The target is the CBM20 domain of the 4-alpha-glucanotransferase DPE2 from Oryza sativa subsp. japonica: KKSLNTVTLVFKLPYYTQWGQSLLIAGSEPALGSWNVKQGLSLSPVHQGNELIWSGRVSVATGFTCQYNYYVVDDNKNVLRSESGEKRKLVLPEGVQDGDVVEIRDWWQ

The starting binder is a nanobody, numbered sequentially rather than by an antibody scheme: QVQLVESGGALVQPGGSLRLSCAASGFTVSIYMMRWYRQAPGKEREWVAGIYSDESYTSYEDSVKGRFTISRDDARNTVYLQMNSLKPEDTAVYYCAKLEQVSRGELTLYWGQGTQVTVSS

The predicted pose of the binder on its target:
Amino acid sequence: KKSLNTVTLVFKLPYYTQWGQSLLIAGSEPALGSWNVKQGLSLSPVHQGNELIWSGRVSVATGFTCQYNYYVVDDNKNVLRSESGEKRKLVLPEGVQDGDVVEIRDWWQ
Amino acid sequence: QVQLVESGGALVQPGGSLRLSCAASGFTVSIYMMRWYRQAPGKEREWVAGIYSDESYTSYEDSVKGRFTISRDDARNTVYLQMNSLKPEDTAVYYCAKLEQVSRGELTLYWGQGTQVTVSS
Repeated sequence: KKSLNTVTLVFKLPYYTQWGQSLLIAGSEPALGSWNVKQGLSLSPVHQGNELIWSGRVSVATGFTCQYNYYVVDDNKNVLRSESGEKRKLVLPEGVQDGDVVEIRDWWQ
Repeated sequence: QVQLVESGGALVQPGGSLRLSCAASGFTVSIYMMRWYRQAPGKEREWVAGIYSDESYTSYEDSVKGRFTISRDDARNTVYLQMNSLKPEDTAVYYCAKLEQVSRGELTLYWGQGTQVTVSS
């Protein structure tokens, strides 16, 4: 039987937030909410030395491609700040195969 | 310039062990995702194992779990693949690779030259 052809994406973004703020990813594909921020990927903060790193995981198909952006949201997922300019594009290279994990390190524009 | 040089490939009998090394230059292995792939004759290159930049995470293709261990020695800037309980099905050229994010969302794999592992009775 064929196994699922899935890859785990791990997004990491250093960003300092104020109390009551958090980071979220919204993007073109259903795994990232189809641009609906309330259905996007909520990120969790981790303190690493002097940095606050926002991280989130999502499983996607091999060959996944999408557009996405980061958003600062409040507790109700109202957008407080969004990235400017062109949407980020993600294209997994050919060597990324079933069971693989891919770290995507971004920084606010 | 970035280089990855694999070594340690050999002819071994089934049930044997080998340790492959991937010496890196031009970058620091601990800050990138490093991985091993293999390619058996007539087959496509397959992912075998990966080690994240966070040292606590490793991952393996199902057929090698429990037999292979990926690790890294930051002082020597080297990634290892410890292969135990080798089977004829493990016969392949083994490649070390670096997965790098070149720009916003653009990912690239850099490959070594490979080292031959042959497991035969």

The site comprises target strands Arg88–Val91 and Val101–Asp106 and the loop between them. In the starting complex, binder Arg35 forms a salt bridge with target Asp100, while framework residues Tyr37, Arg45 and Trp47 meet the same loop. The binder's CDR1 and CDR2 lie along target Val101–Arg105, and its CDR3 reaches both strands and the loop. All structures, and all judgements of whether a mutation strengthens, weakens or preserves binding, are computed rather than measured.

The complex with the binder bearing L109Y is predicted to be looser than with the starting design, the initial running best. Binder Leu109, in CDR3, rests against target Gly95. A larger ring may fit poorly against this loop, but the variant cannot be placed reliably on the target.

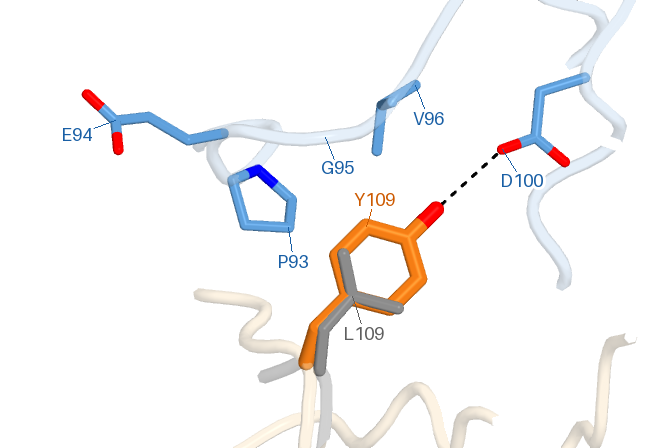
L109Y near target Pro93, Gly95 and Val96, with the old side chain gray, the new one orange and target residues blue. Here and below, any dashes link polar atoms that lie close in one sampled model; the text counts only contacts that most of the models share.

Grafting R35L+T108W onto the running best is expected to loosen its grip. Leucine cannot reproduce the salt bridge from CDR1 Arg35 to target Asp100, whereas CDR3 Thr108 has no persistent contact to lose. Loss of the charge is a plausible cause, though the mutations are not separated and the resulting geometry is uncertain.

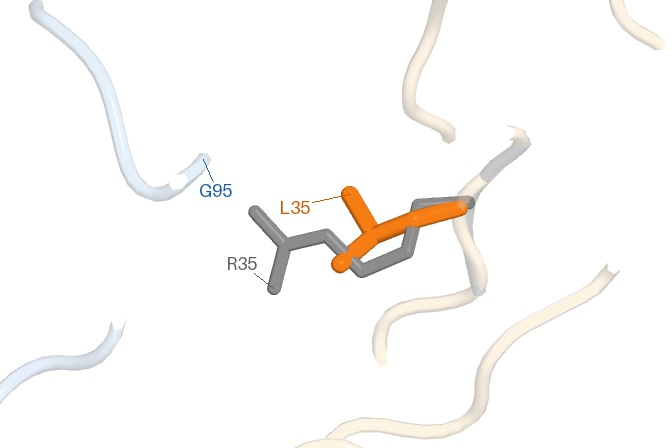
R35L near target Gly95, with the old binder superposed on the new pose.

Relative to the running best, Q101Y makes the nanobody a poorer predicted binder. Gln101, in CDR3, hydrogen-bonds to target Asp106 and the backbone of Arg105. A rigid aromatic side chain may not fit along this strand, although no dependable model shows where it goes.

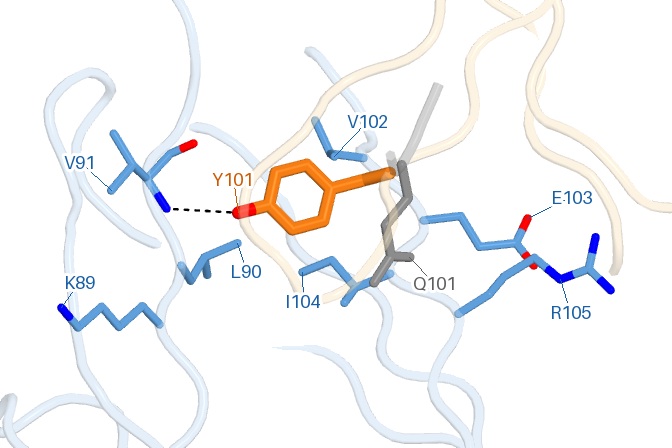
Q101Y among target Lys89–Val91 and Val102–Arg105.

With L99I, the modelled complex is probably looser than with the running best. Binder Leu99, in CDR3, contacts target Val102. Isoleucine is similarly hydrophobic but branches nearer the backbone, so shape may matter here; its own contacts remain unresolved.

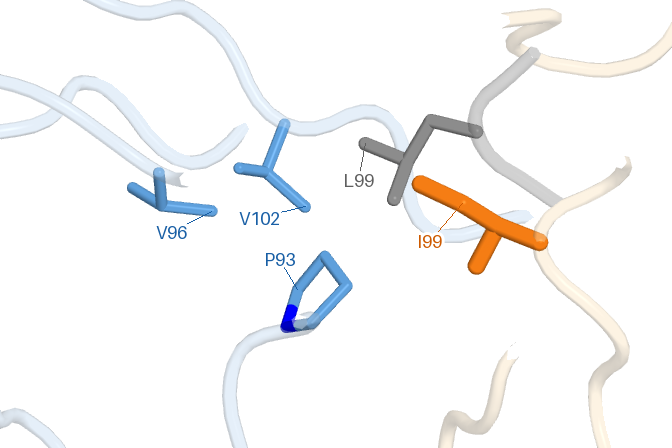
L99I beside target Pro93, Val96 and Val102.

Introducing G105V loosens the predicted grip of the running best. Binder Gly105 makes a main-chain hydrogen bond with the backbone of target Val91. Valine may restrict the CDR3 conformation that permits this pairing, but the variant yields no trustworthy arrangement to confirm it.

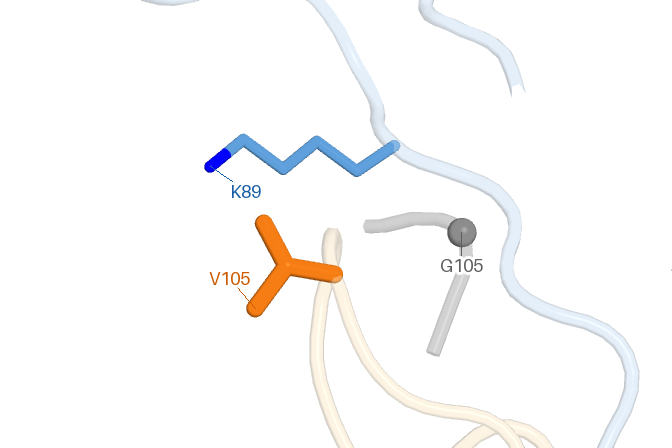
G105V near target Lys89, with the old binder overlaid on the new pose.

Relative to the running best, I31T+Y52I makes the nanobody a far better predicted binder, and both mutations are carried forward. CDR1 residue 31 only grazes target Arg105 before and after. In CDR2, Tyr52 lies against target Val101, whereas Ile52 lies against Glu103. Binder Met33 and Leu99 gain contacts with target Val101 and Pro93, respectively, while framework hydrogen bonds to Gly95 and Gln97 disappear. The smaller residue 52 may let the binder settle against the strand, but neither mutation can be credited alone.

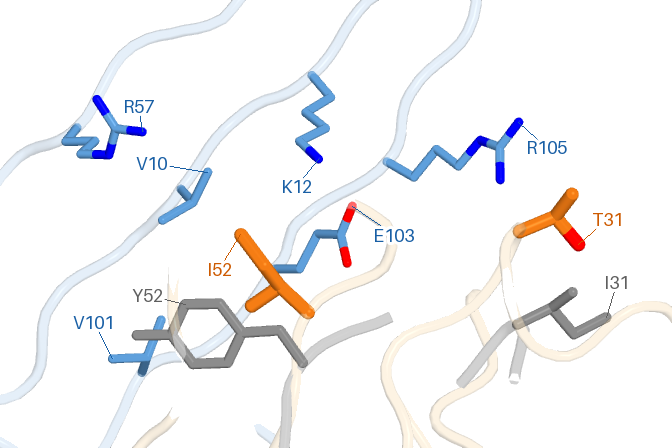
I31T+Y52I with target Val10, Val101, Glu103 and Arg105.

The complex bearing L109W is probably looser, by prediction, than that of the running best. Binder Leu109 now touches target Pro93; tryptophan also reaches Gly95 and Val96 and hydrogen-bonds to the Glu94 backbone. However, binder Glu106 and Leu107 lose their packing and backbone pairing, respectively, with target Val91. As with tyrosine, the added bulk may disturb the seating of CDR3.

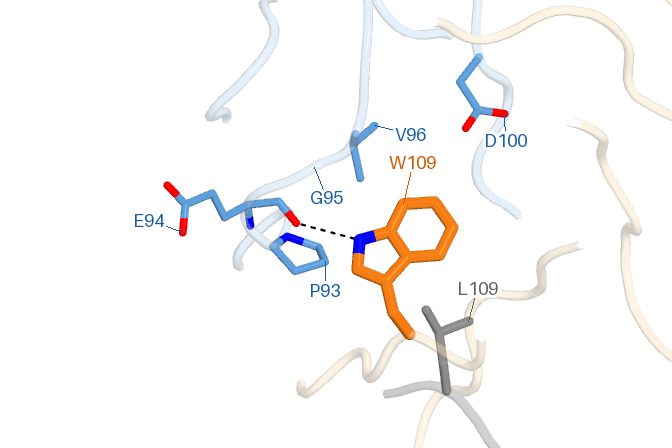
L109W against target Pro93–Val96.

Grafting Y32D onto the running best improves its computed grip, and the mutation is retained. Neither residue at this CDR1 position makes a lasting target contact. The framework hydrogen bonds to target Gly95 and Gln97 return, while some contacts with Val101 and Glu103 are lost. The effect appears indirect, and the contacts do not establish its cause.

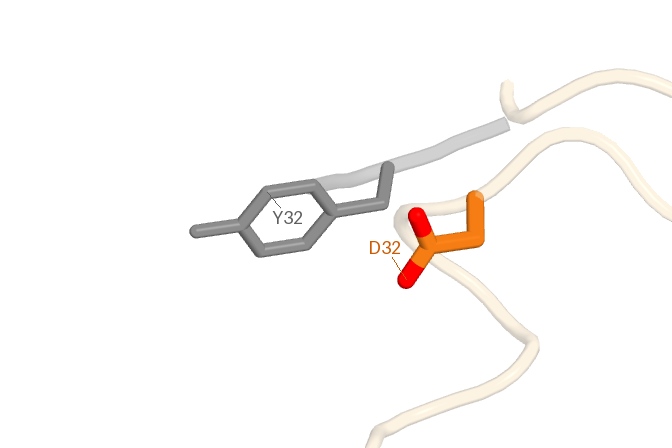
Y32D, with no target residue close enough to be drawn.

Compared with the running best, R35N is predicted to give a far poorer binder, with no well-defined placement on the target. Asparagine is neutral and shorter than arginine, so it cannot keep the salt bridge to target Asp100. Together with the earlier leucine variant, this suggests that the charge pair anchors the interface.

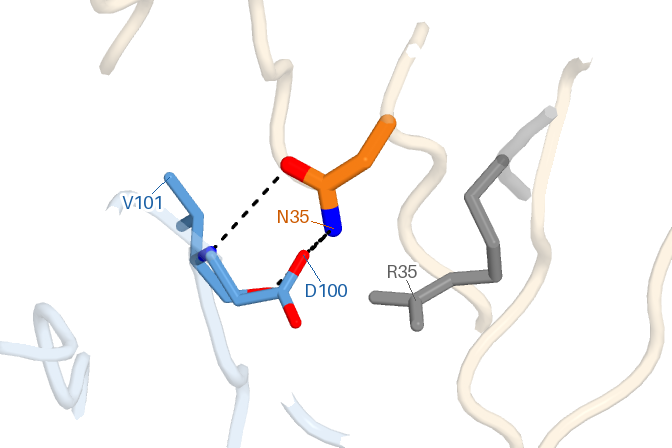
R35N near target Asp100 and Val101.

The complex formed with Q101D is expected to be looser than with the running best. Binder Gln101 lies against target Ile104 and bonds to the Arg105 backbone, whereas aspartate maintains no contact. Binder Leu107 also leaves Ile104. A short, charged side chain plausibly suits this hydrophobic neighbour poorly and may be repelled by target Asp106.

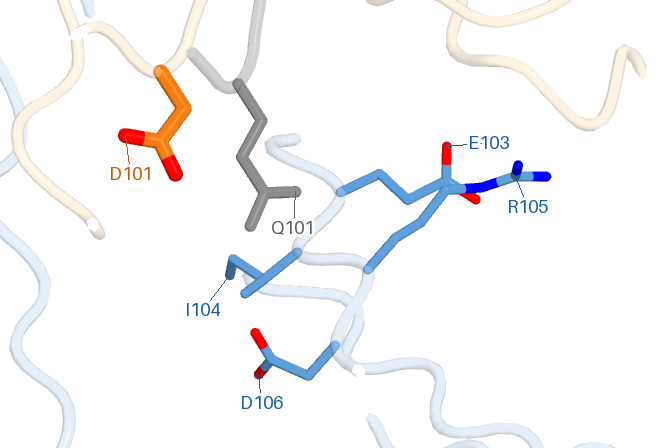
Q101D alongside target Glu103–Asp106.

Adding M33T to the running best greatly loosens its modelled grip. Met33, in CDR1, covers target Val102 and Glu103, while threonine offers only hydrogen bonding to Glu103. Binder Trp47 also loses its hold on target Gln97. A short side chain branched next to the backbone may fit this strand poorly.

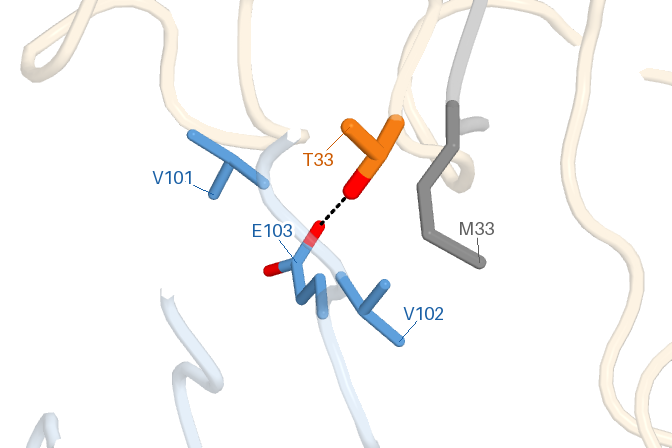
M33T facing target Val101–Glu103.

Relative to the running best, M33N makes the nanobody a slightly better predicted binder and is carried forward. Asparagine gives up target Val102 but stays against Glu103 and hydrogen-bonds to its backbone. Binder Ser53 gains a main-chain bond to target Glu103 and binder Tyr57 meets target Val101, although the framework bond from Arg45 to target Gln97 is lost. Unlike threonine, the amide may have the geometry to repay lost hydrophobic contact by engaging the strand backbone.

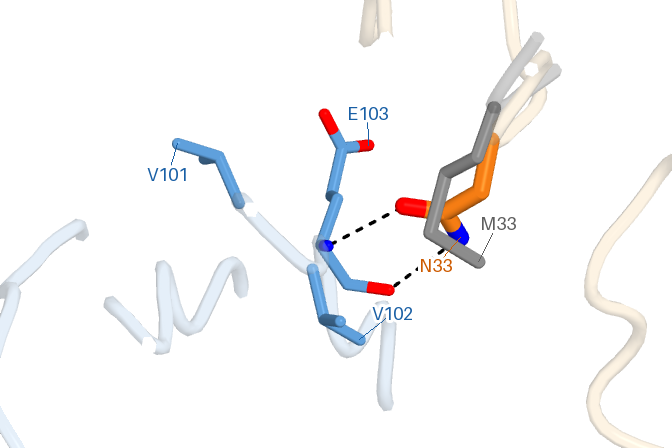
M33N facing target Val101–Glu103.

With I52Y+Q101F, the complex is predicted to be far looser than with the running best. Binder Ile52 now nestles against target Val10, Val101 and Glu103, and binder Gln101 against Ile104 and Arg105. Aromatic rings may crowd either site, consistent with earlier variants, but the binding geometry is unresolved and the loss cannot be apportioned.

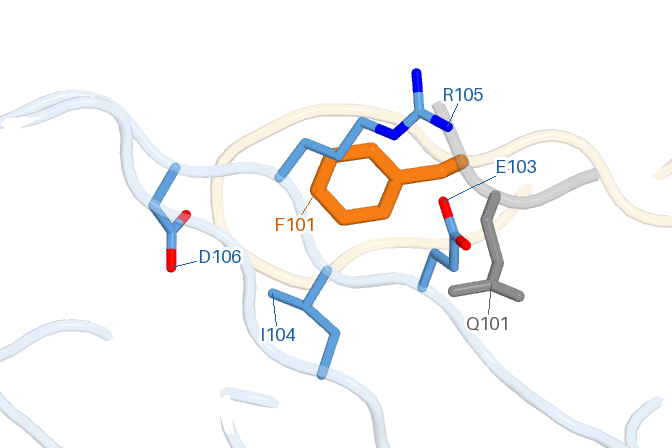
Q101F near target Glu103–Asp106, with the old binder superposed on the new pose.

Grafting L107P onto the running best leaves its expected grip about unchanged, and leucine is kept. In CDR3, Leu107 contacts target Leu90, Pro93 and Ile104, while proline contacts Val91 and Pro93. Binder Asp54 also gains a salt bridge to target Lys12. Both residues supply a nonpolar surface, which may account for the tolerance.

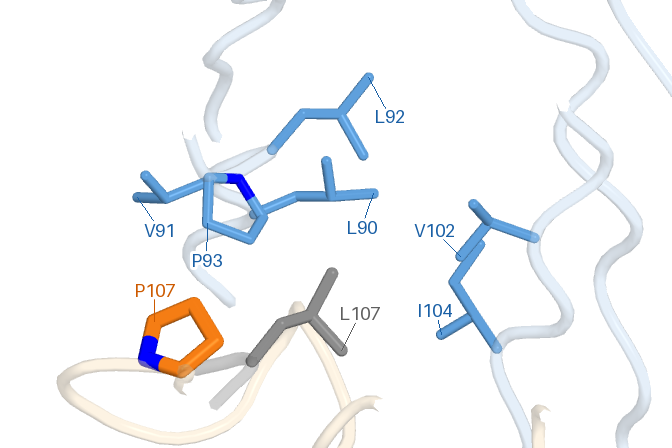
L107P among target Leu90–Pro93 and Ile104.

Relative to the running best, T31K gives a roughly equivalent predicted binder and is not adopted. Binder Thr31 only brushes target Glu103 and Arg105. Lysine bonds to Arg105 through its own backbone, suggesting that the side chain matters little here.

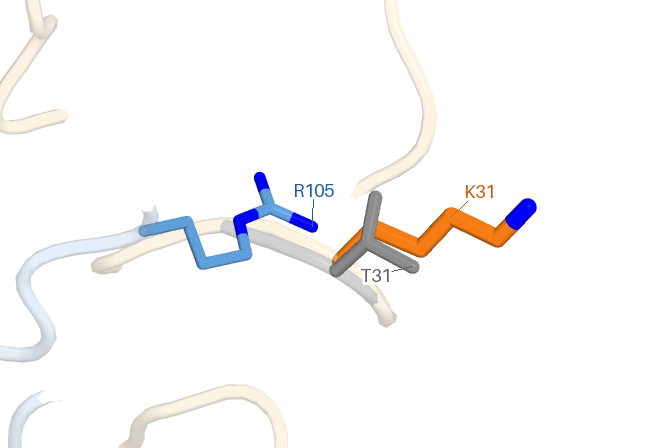
T31K beside target Arg105.

The computed complex bearing Q101M is about as tight as that of the running best, which remains in place. Methionine preserves contact with target Ile104 but loses the bond to the Arg105 backbone, while binder Ser53 gains a hydrogen bond to Arg105. A flexible, neutral side chain that reaches Ile104 may therefore matter more than the amide itself.

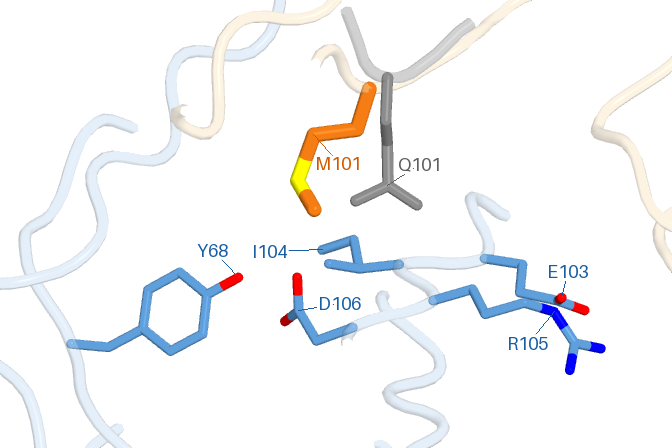
Q101M with target Tyr68 and Glu103–Asp106.

The best design overall carries I31T+Y32D+M33N+Y52I and is predicted to bind far better than the start, with moderate confidence in its modelled interface: QVQLVESGGALVQPGGSLRLSCAASGFTVSTDNMRWYRQAPGKEREWVAGIISDESYTSYEDSVKGRFTISRDDARNTVYLQMNSLKPEDTAVYYCAKLEQVSRGELTLYWGQGTQVTVSS

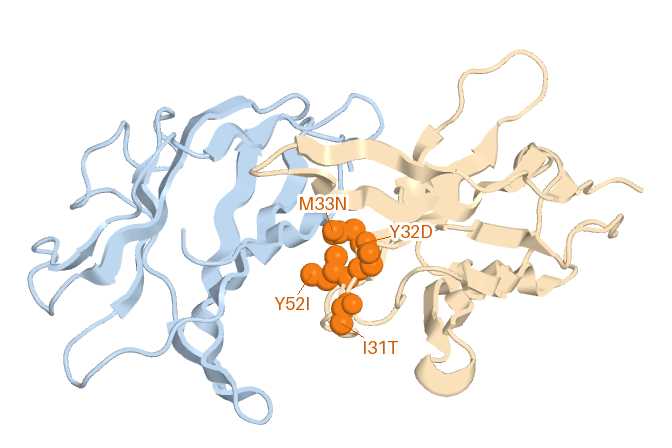
The whole final complex, with the target pale blue, the binder pale orange and side chains that differ from the start as orange spheres.

The predictions favor a binder that holds the target's loop and adjoining strands together. At the loop, binder Arg35 supplies a long, positive side chain for target Asp100, while aromatic Tyr37 and Trp47, which are not varied, contact target Gly95 and Gln97. Along the strand, they favor binder Asn33 against the target Glu103 backbone, narrowly over methionine, and glutamine or methionine at binder position 101 beside target Ile104. Aliphatic Ile52 appears to suit the target patch around Val10 and Val101, although it is never tested alone, and binder Asp32 is preferred to tyrosine without steady contact. Binder leucines 99, 107 and 109 cover the largely nonpolar surface around target Pro93, with proline tolerated at 107.

The predictions disfavor binders that lose Arg35, carry threonine at 33, place aspartate or tyrosine at 101, or replace Gly105 with valine. Tyrosine at 109 is also disfavored, as probably are tryptophan there and isoleucine at 99.